# Editing a nanobody against an XRE family transcriptional regulator

This site on a bacterial XRE family transcriptional regulator poses a mixed chemical problem. Its helices present aromatic and aliphatic side chains among charged ones, while a loop offers backbone groups for hydrogen bonding. A binder has to cover the nonpolar surface without burying polar groups that lack partners.

Target sequence: MKKTIPGWDDTRITSSSGNIFVDLGFDEAEAQIMAMRVELMVSIEKHIAAQGWTQAEAAKRLGITQPRVSKLKKGAWDEFSVDMLLTLAARAGLHPELRLAA

Starting nanobody (VHH): QWQLVESGGGLVQAGGSLRLSCTASGRTDGYFGMGWYRQTAGNEREWVAFILYNDYKTYADSVKGRFTISRDNAKNTVYLQMNSLKPEDTAVYYCARLVLSPSRGGLYAYWGQGTPVTVSS

Modelled complex:
Amino acid sequence: MKKTIPGWDDTRITSSSGNIFVDLGFDEAEAQIMAMRVELMVSIEKHIAAQGWTQAEAAKRLGITQPRVSKLKKGAWDEFSVDMLLTLAARAGLHPELRLAA
Amino acid sequence: QWQLVESGGGLVQAGGSLRLSCTASGRTDGYFGMGWYRQTAGNEREWVAFILYNDYKTYADSVKGRFTISRDNAKNTVYLQMNSLKPEDTAVYYCARLVLSPSRGGLYAYWGQGTPVTVSS
């Protein structure tokens, strides 16, 4: 699989291998964790938006401060671990499940 | 909102060196990392090197051992030191800033205007 980047009129990064971090040369195990963190952050934000929560309401439901909610929505990647994101997803009502593919 | 300014390109003989710079301005929320891509005429851009927010670095196989990426956070600048240059390194080099945007559904790249590098034999 050749590594490719998005075209000039598309700023979204997509992956031919299914994991952009593998395509960028990251270690396979680390790339899996990076992809999981991105997926969790996106899912939580989509859920907040779908519920119509204000920042104050999201903060209360997630058990974090409003500035922390703002950082989550802005994609402050380095401030949220996988453990933290799973906790936030559960508090939001998303019922996270961990599965290991064979 | 995001501005990326590349510099340091030019003409150099094979075996020579160049140092590219990319200075970013604007908001840093969602910052994932910065990298360099290059493009030759009639081809798609190809990844060259990437530096993650925590200083983890990756390189395309074609440049490993010759190119070094580094960061100066005080200047909000990323550098690409290119040594032992070959004619096949001739390309327009683009700086890219990678940003995670949960509201847009994923990871996005913002591009500079590019700086041309020519390596003569």

The structures and binding effects described here may be plausible, but all are computed and none is measured. Residues are numbered sequentially along each chain, not by an antibody scheme. Each step edits the best design so far, called the reference.

## Step 1: F32Y and T58I

Binder Phe32, in CDR1, rests against target Phe21, Met34 and Trp77. Binder Thr58, in CDR2, hydrogen-bonds to the backbone of target Leu24 and lies against Gly25 and Phe26. With F32Y and T58I together, predicted binding deteriorates relative to the reference.

No reliable pose emerges. A hydroxyl in a nonpolar patch could be costly, as could the removal of threonine's hydrogen bond, but the effects cannot be separated.

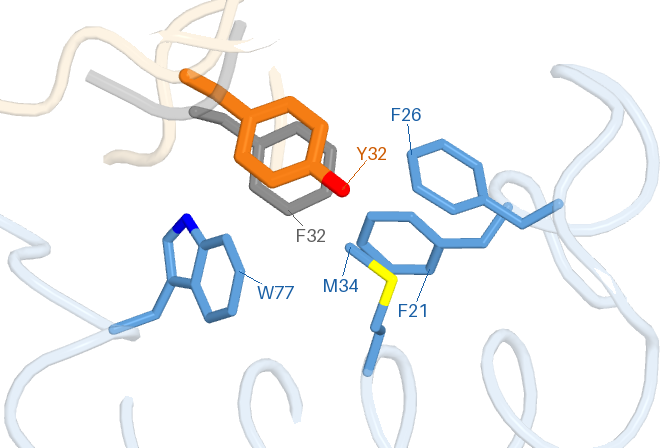
F32Y beside target Phe21, Phe26, Met34 and Trp77, with the old side chain gray, the new one orange and target residues blue. Each close-up shows one of several predicted models, with close polar atoms joined by dashes; the discussion ignores those that don't recur across predictions.

## Step 2: T58N

Asparagine replaces the binder threonine that touches target Leu24, Gly25 and Phe26. As for the outcome, predicted binding is essentially unaffected.

Asn58 hydrogen-bonds to the backbone of target Gly25, and binder Trp111 gains contact with target Thr11. One hydrogen bond may substitute for the other in this setting. The starting design remains the reference.

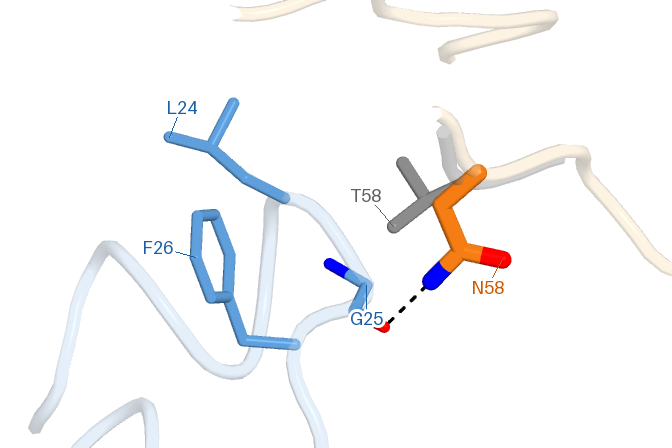
T58N with target Leu24, Gly25 and Phe26.

## Step 3: D29Q and T58F

These edits replace binder Asp29, a CDR1 residue lying against target Lys74, and Thr58, bonded to the target's Leu24 backbone. The variant is predicted to bind less tightly than the reference.

Its placement is uncertain. Phenylalanine is bulky and cannot make threonine's hydrogen bond, but losing a negative charge near Lys74 could also contribute.

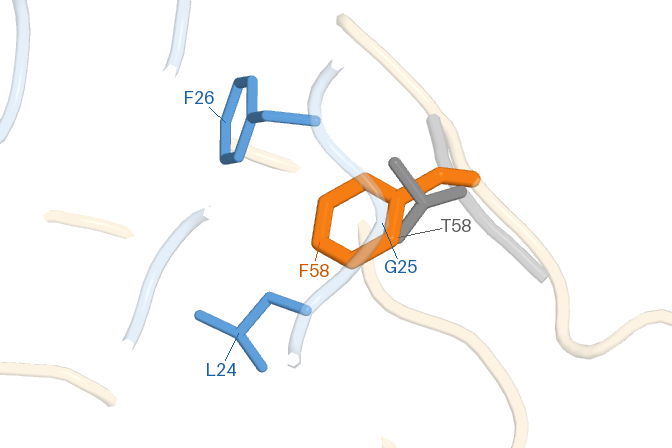
T58F with target Leu24, Gly25 and Phe26.

## Step 4: Y108K

Binder Tyr108, in CDR3, lies across target Thr11 and Arg12. In the Y108K variant, the binder's modelled hold on the target is much weaker.

There is no dependable structure to inspect. Lysine plausibly gives up the ring's broad packing surface while bringing a positive charge toward Arg12.

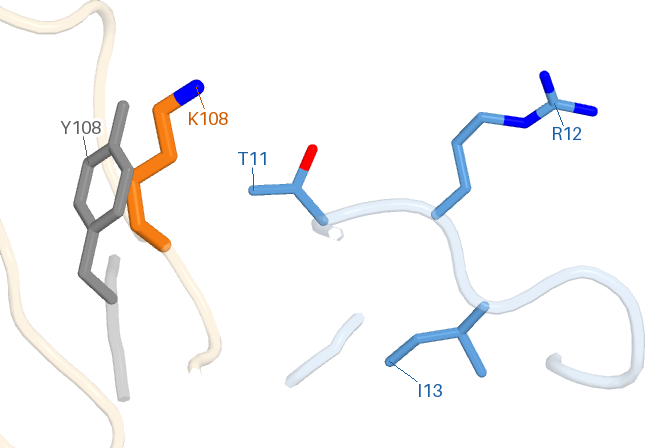
Y108K with target Thr11, Arg12 and Ile13.

## Step 5: G106E

Binder Gly106, in CDR3, only grazes target Arg12 and Val42. With glutamate here, predicted binding deteriorates sharply relative to the reference.

The new contacts cannot be assigned. Although glutamate could in principle pair with Arg12, this position may lack room for a side chain or need a backbone shape that favors glycine.

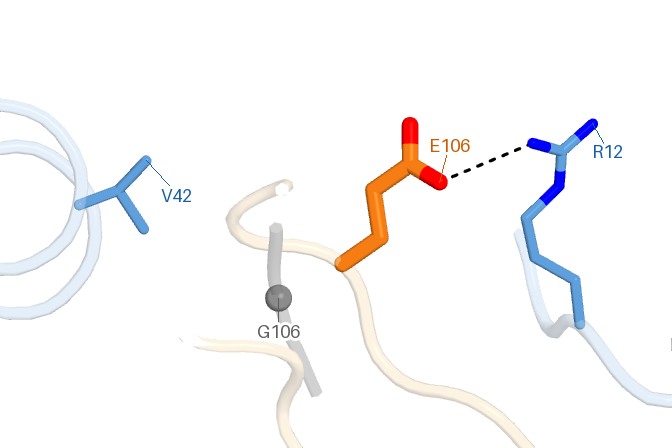
G106E with target Arg12 and Val42.

## Step 6: S103N

Binder Ser103, also in CDR3, makes glancing contact with target Glu45 and Lys73. When it becomes asparagine, predicted binding suffers.

No trustworthy pose results, and serine's faint contacts do not explain the loss.

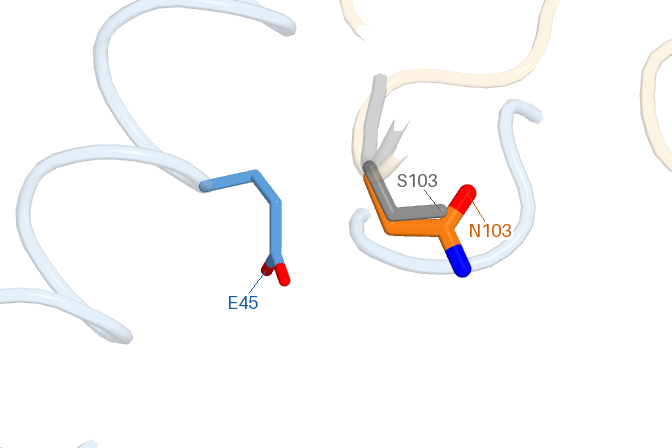
S103N with target Glu45.

## Step 7: Y53W

Binder Tyr53, in CDR2, hydrogen-bonds to target Trp77 and leans on both Trp77 and Asp78. The Y53W variant is expected to bind about as tightly as the reference.

The new ring touches only Trp77 and makes no hydrogen bond, which suggests that tyrosine's bond is dispensable. The edit is not kept.

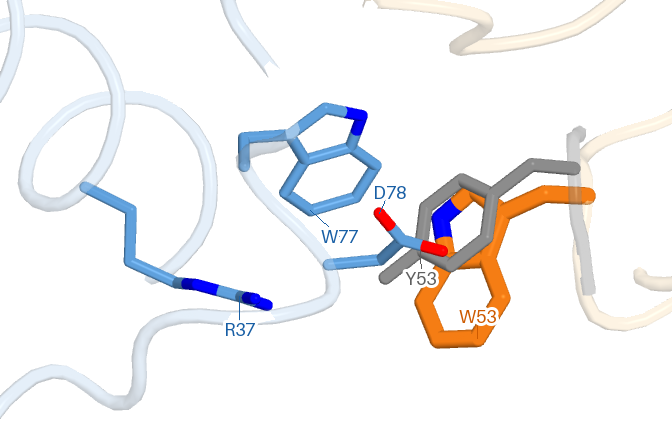
Y53W with target Arg37, Trp77 and Asp78.

## Step 8: P102V

Binder Pro102, in CDR3, sits against target Met41, Glu45 and Gly75. In the P102V variant, the computed hold on the target is about the same.

Valine retains Met41 and Glu45 but loses Gly75, while binder Leu107 picks up target Ile20. A compact nonpolar side chain seems sufficient here. The reference is still the starting design.

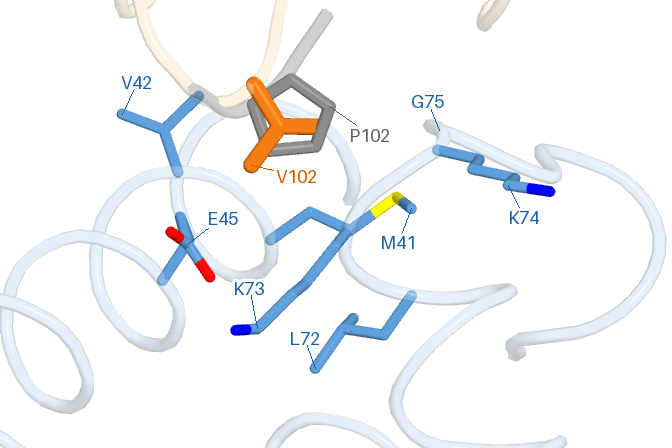
P102V with target Met41, Val42, Glu45 and Leu72 through Gly75.

## Step 9: Y56R

Binder Tyr56, in CDR2, rests on target Phe26. With arginine in its place, predicted binding improves relative to the reference.

Arg56 still touches Phe26 and adds a salt bridge to target Glu30. The gain probably comes from that charge pair, with arginine's long side chain preserving some packing. Y56R is carried forward.

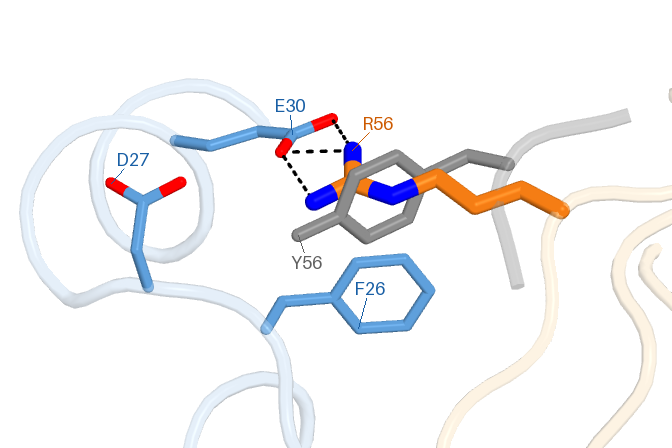
Y56R with target Phe26, Asp27 and Glu30.

## Step 10: R56H and P102H

Histidine replaces both binder Arg56, which engages target Phe26 and Glu30, and binder Pro102, which now touches target Met41, Glu45, Lys73 and Gly75. With this pair, predicted binding suffers greatly.

The binder shifts: His56 has no stable contact and His102 keeps only Glu45. Binder Phe32, Phe50 and Leu100 lose target Met34, Phe26 and Trp77, respectively. The missing salt bridge, crowding at position 102, or both may be responsible.

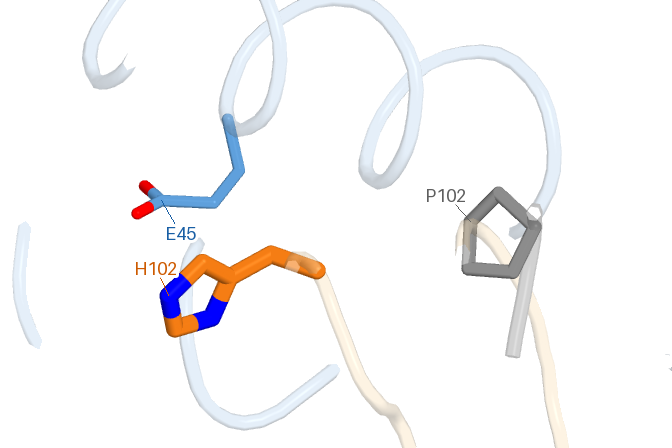
P102H with target Glu45, the old binder laid onto the new pose.

## Step 11: T58N

T58N returns, now in a reference carrying Arg56. Binder Thr58 still bonds to the target's Leu24 backbone and touches Gly25 and Phe26. This variant is predicted to bind less tightly than the reference.

Asn58 merely brushes target Asp23. Binder Trp47 loses target Leu24 and Gly25, and binder Phe50 loses target Phe26. The substitute hydrogen bond of step 2 is absent, so tolerance of asparagine appears to depend on the neighboring residue at position 56. Threonine stays.

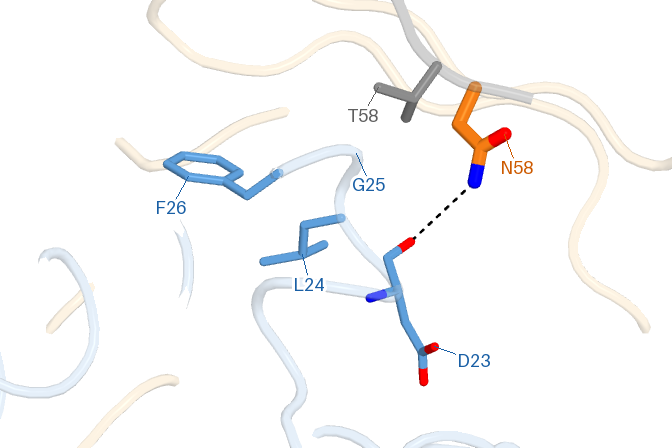
T58N with target Asp23, Leu24, Gly25 and Phe26.

## Step 12: Y53I

In the current reference, binder Tyr53 touches target Trp77 and Asp78 without a hydrogen bond. In the Y53I variant, the predicted hold on the target is stronger.

Ile53 contacts only Asp78, but the pose shifts and binder Leu52 reaches target Trp77. The smaller side chain may let its neighbor settle against the target, something bulky tryptophan did not do in step 7. Y53I joins the reference.

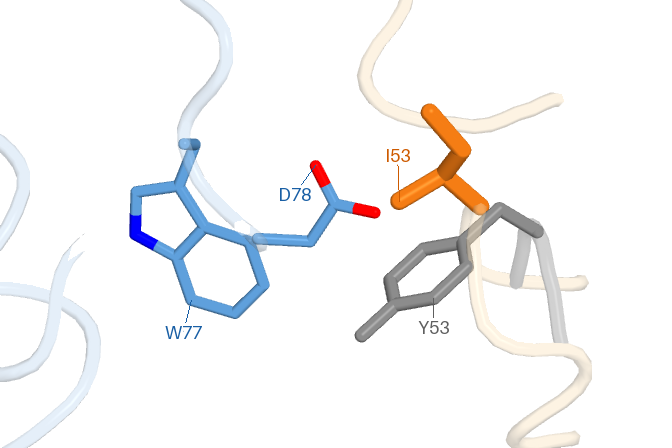
Y53I with target Trp77 and Asp78.

## Step 13: L52I

Binder Leu52, in CDR2, now nestles among target Phe26, Met34 and Trp77. With isoleucine, predicted binding stays about level with the reference.

Ile52 loses Met34, and binder Phe50 loses target Phe26. The remaining nonpolar contact apparently suffices, but the edit is not adopted.

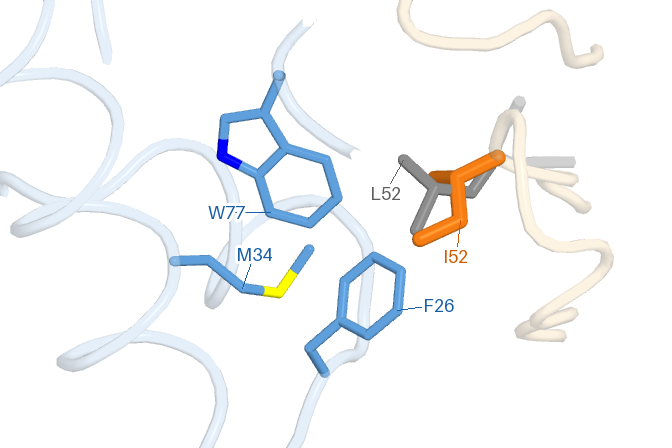
L52I with target Phe26, Met34 and Trp77.

## Step 14: L52I and L100M

The same Leu52 edit is paired with L100M. Binder Leu100, in CDR3, touches target Val38, Met41, Gly75 and Trp77. For this combination, computed binding is largely unaffected.

Ile52 keeps only target Phe26, which binder Phe50 again loses, and Met100 keeps all of leucine's partners except Trp77. This surface seems to accept similarly sized nonpolar residues. Both leucines stay.

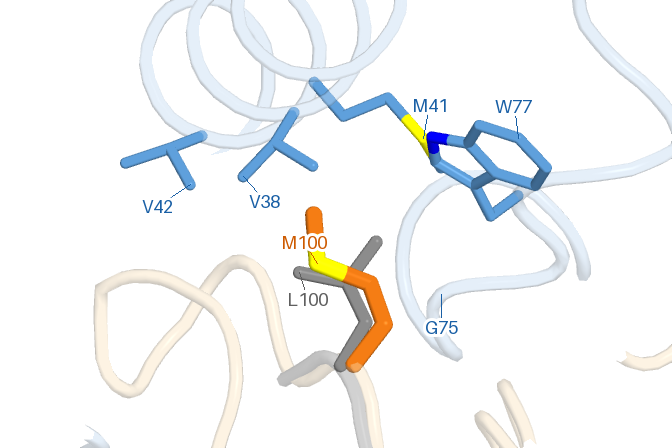
L100M with target Val38, Met41, Val42, Gly75 and Trp77.

## Step 15: L52N

Asparagine replaces the binder leucine that meets target Phe26, Met34 and Trp77. The variant is expected to bind less tightly than the reference.

Asn52 makes no lasting contact, although binder Leu98 gains target Leu24 and binder Leu107 gains target Ile20. Since isoleucine is tolerated, the likely problem is a polar amide facing a hydrophobic patch.

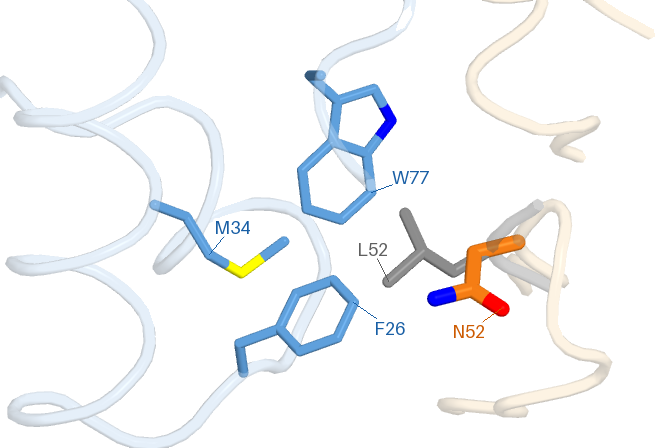
L52N with target Phe26, Met34 and Trp77.

## Step 16: N54D and R97L

Neither binder Asn54, in CDR2, nor binder Arg97, in CDR3, touches the target consistently. In the variant with N54D and R97L, the modelled hold on the target is stronger.

The new residues also lack stable contacts. Binder Arg56 loses target Phe26 and comes close to the like-charged target Arg37, so the contacts do not explain the gain. Altered loop shape or lower net charge may matter, and neither edit can be credited alone. Both are kept.

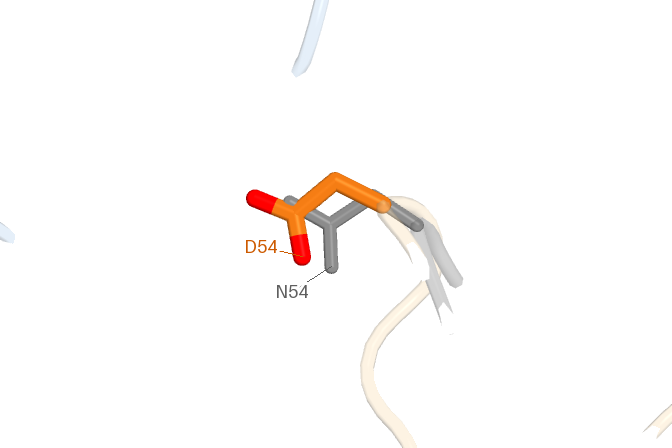
N54D, with no target residue close enough to be drawn.

## The design with Y53I, N54D, Y56R and R97L

The best design carries these four edits. It is predicted to bind far better than the start, and its interface is modelled with confidence.

Final sequence: QWQLVESGGGLVQAGGSLRLSCTASGRTDGYFGMGWYRQTAGNEREWVAFILIDDRKTYADSVKGRFTISRDNAKNTVYLQMNSLKPEDTAVYYCALLVLSPSRGGLYAYWGQGTPVTVSS

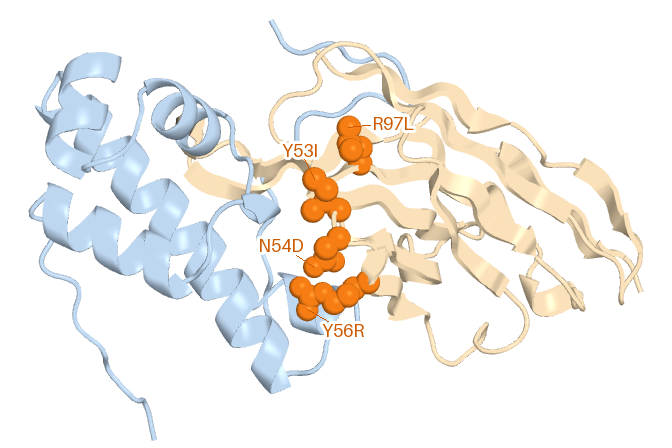
The final complex, with the target pale blue, the binder pale orange and side chains that differ from the start as orange spheres.

## What this target wants from a binder

The predictions favor an interface built on backbone hydrogen bonds and nonpolar packing. Binder Gly105, Leu107 and Ala109 bond through their backbones to the target loop from Thr11 to Ile13, and binder Gly30 pairs with the backbone of target Lys74. Binder Phe32, Leu52, Leu100 and Pro102 cover the patch around target Phe21, Met34, Met41 and Trp77, while binder Trp47, Phe50 and Thr58 hold target Leu24 through Phe26.

On the binder, the favored side chains are leucine or isoleucine at 52, isoleucine over tyrosine at 53, and arginine at 56 to reach target Glu30. Threonine is the most dependable choice at 58. Methionine at 100, tried only alongside L52I, and valine at 102 are tolerated without gain. Asp54 and Leu97 are supported only as a pair. Binder Arg104 forms a salt bridge with target Asp10 in the final model, but no edit tests its value.

The predictions also favor keeping binder Ser103, Gly106 and Tyr108, even where contact looks slight. They argue against asparagine at 52 or 103, and strongly against glutamate at 106, lysine at 108, or histidines at 56 and 102 together. Nonpolar replacements at 58 are suspect, though tried only alongside other edits, and asparagine there is best avoided once Arg56 is present.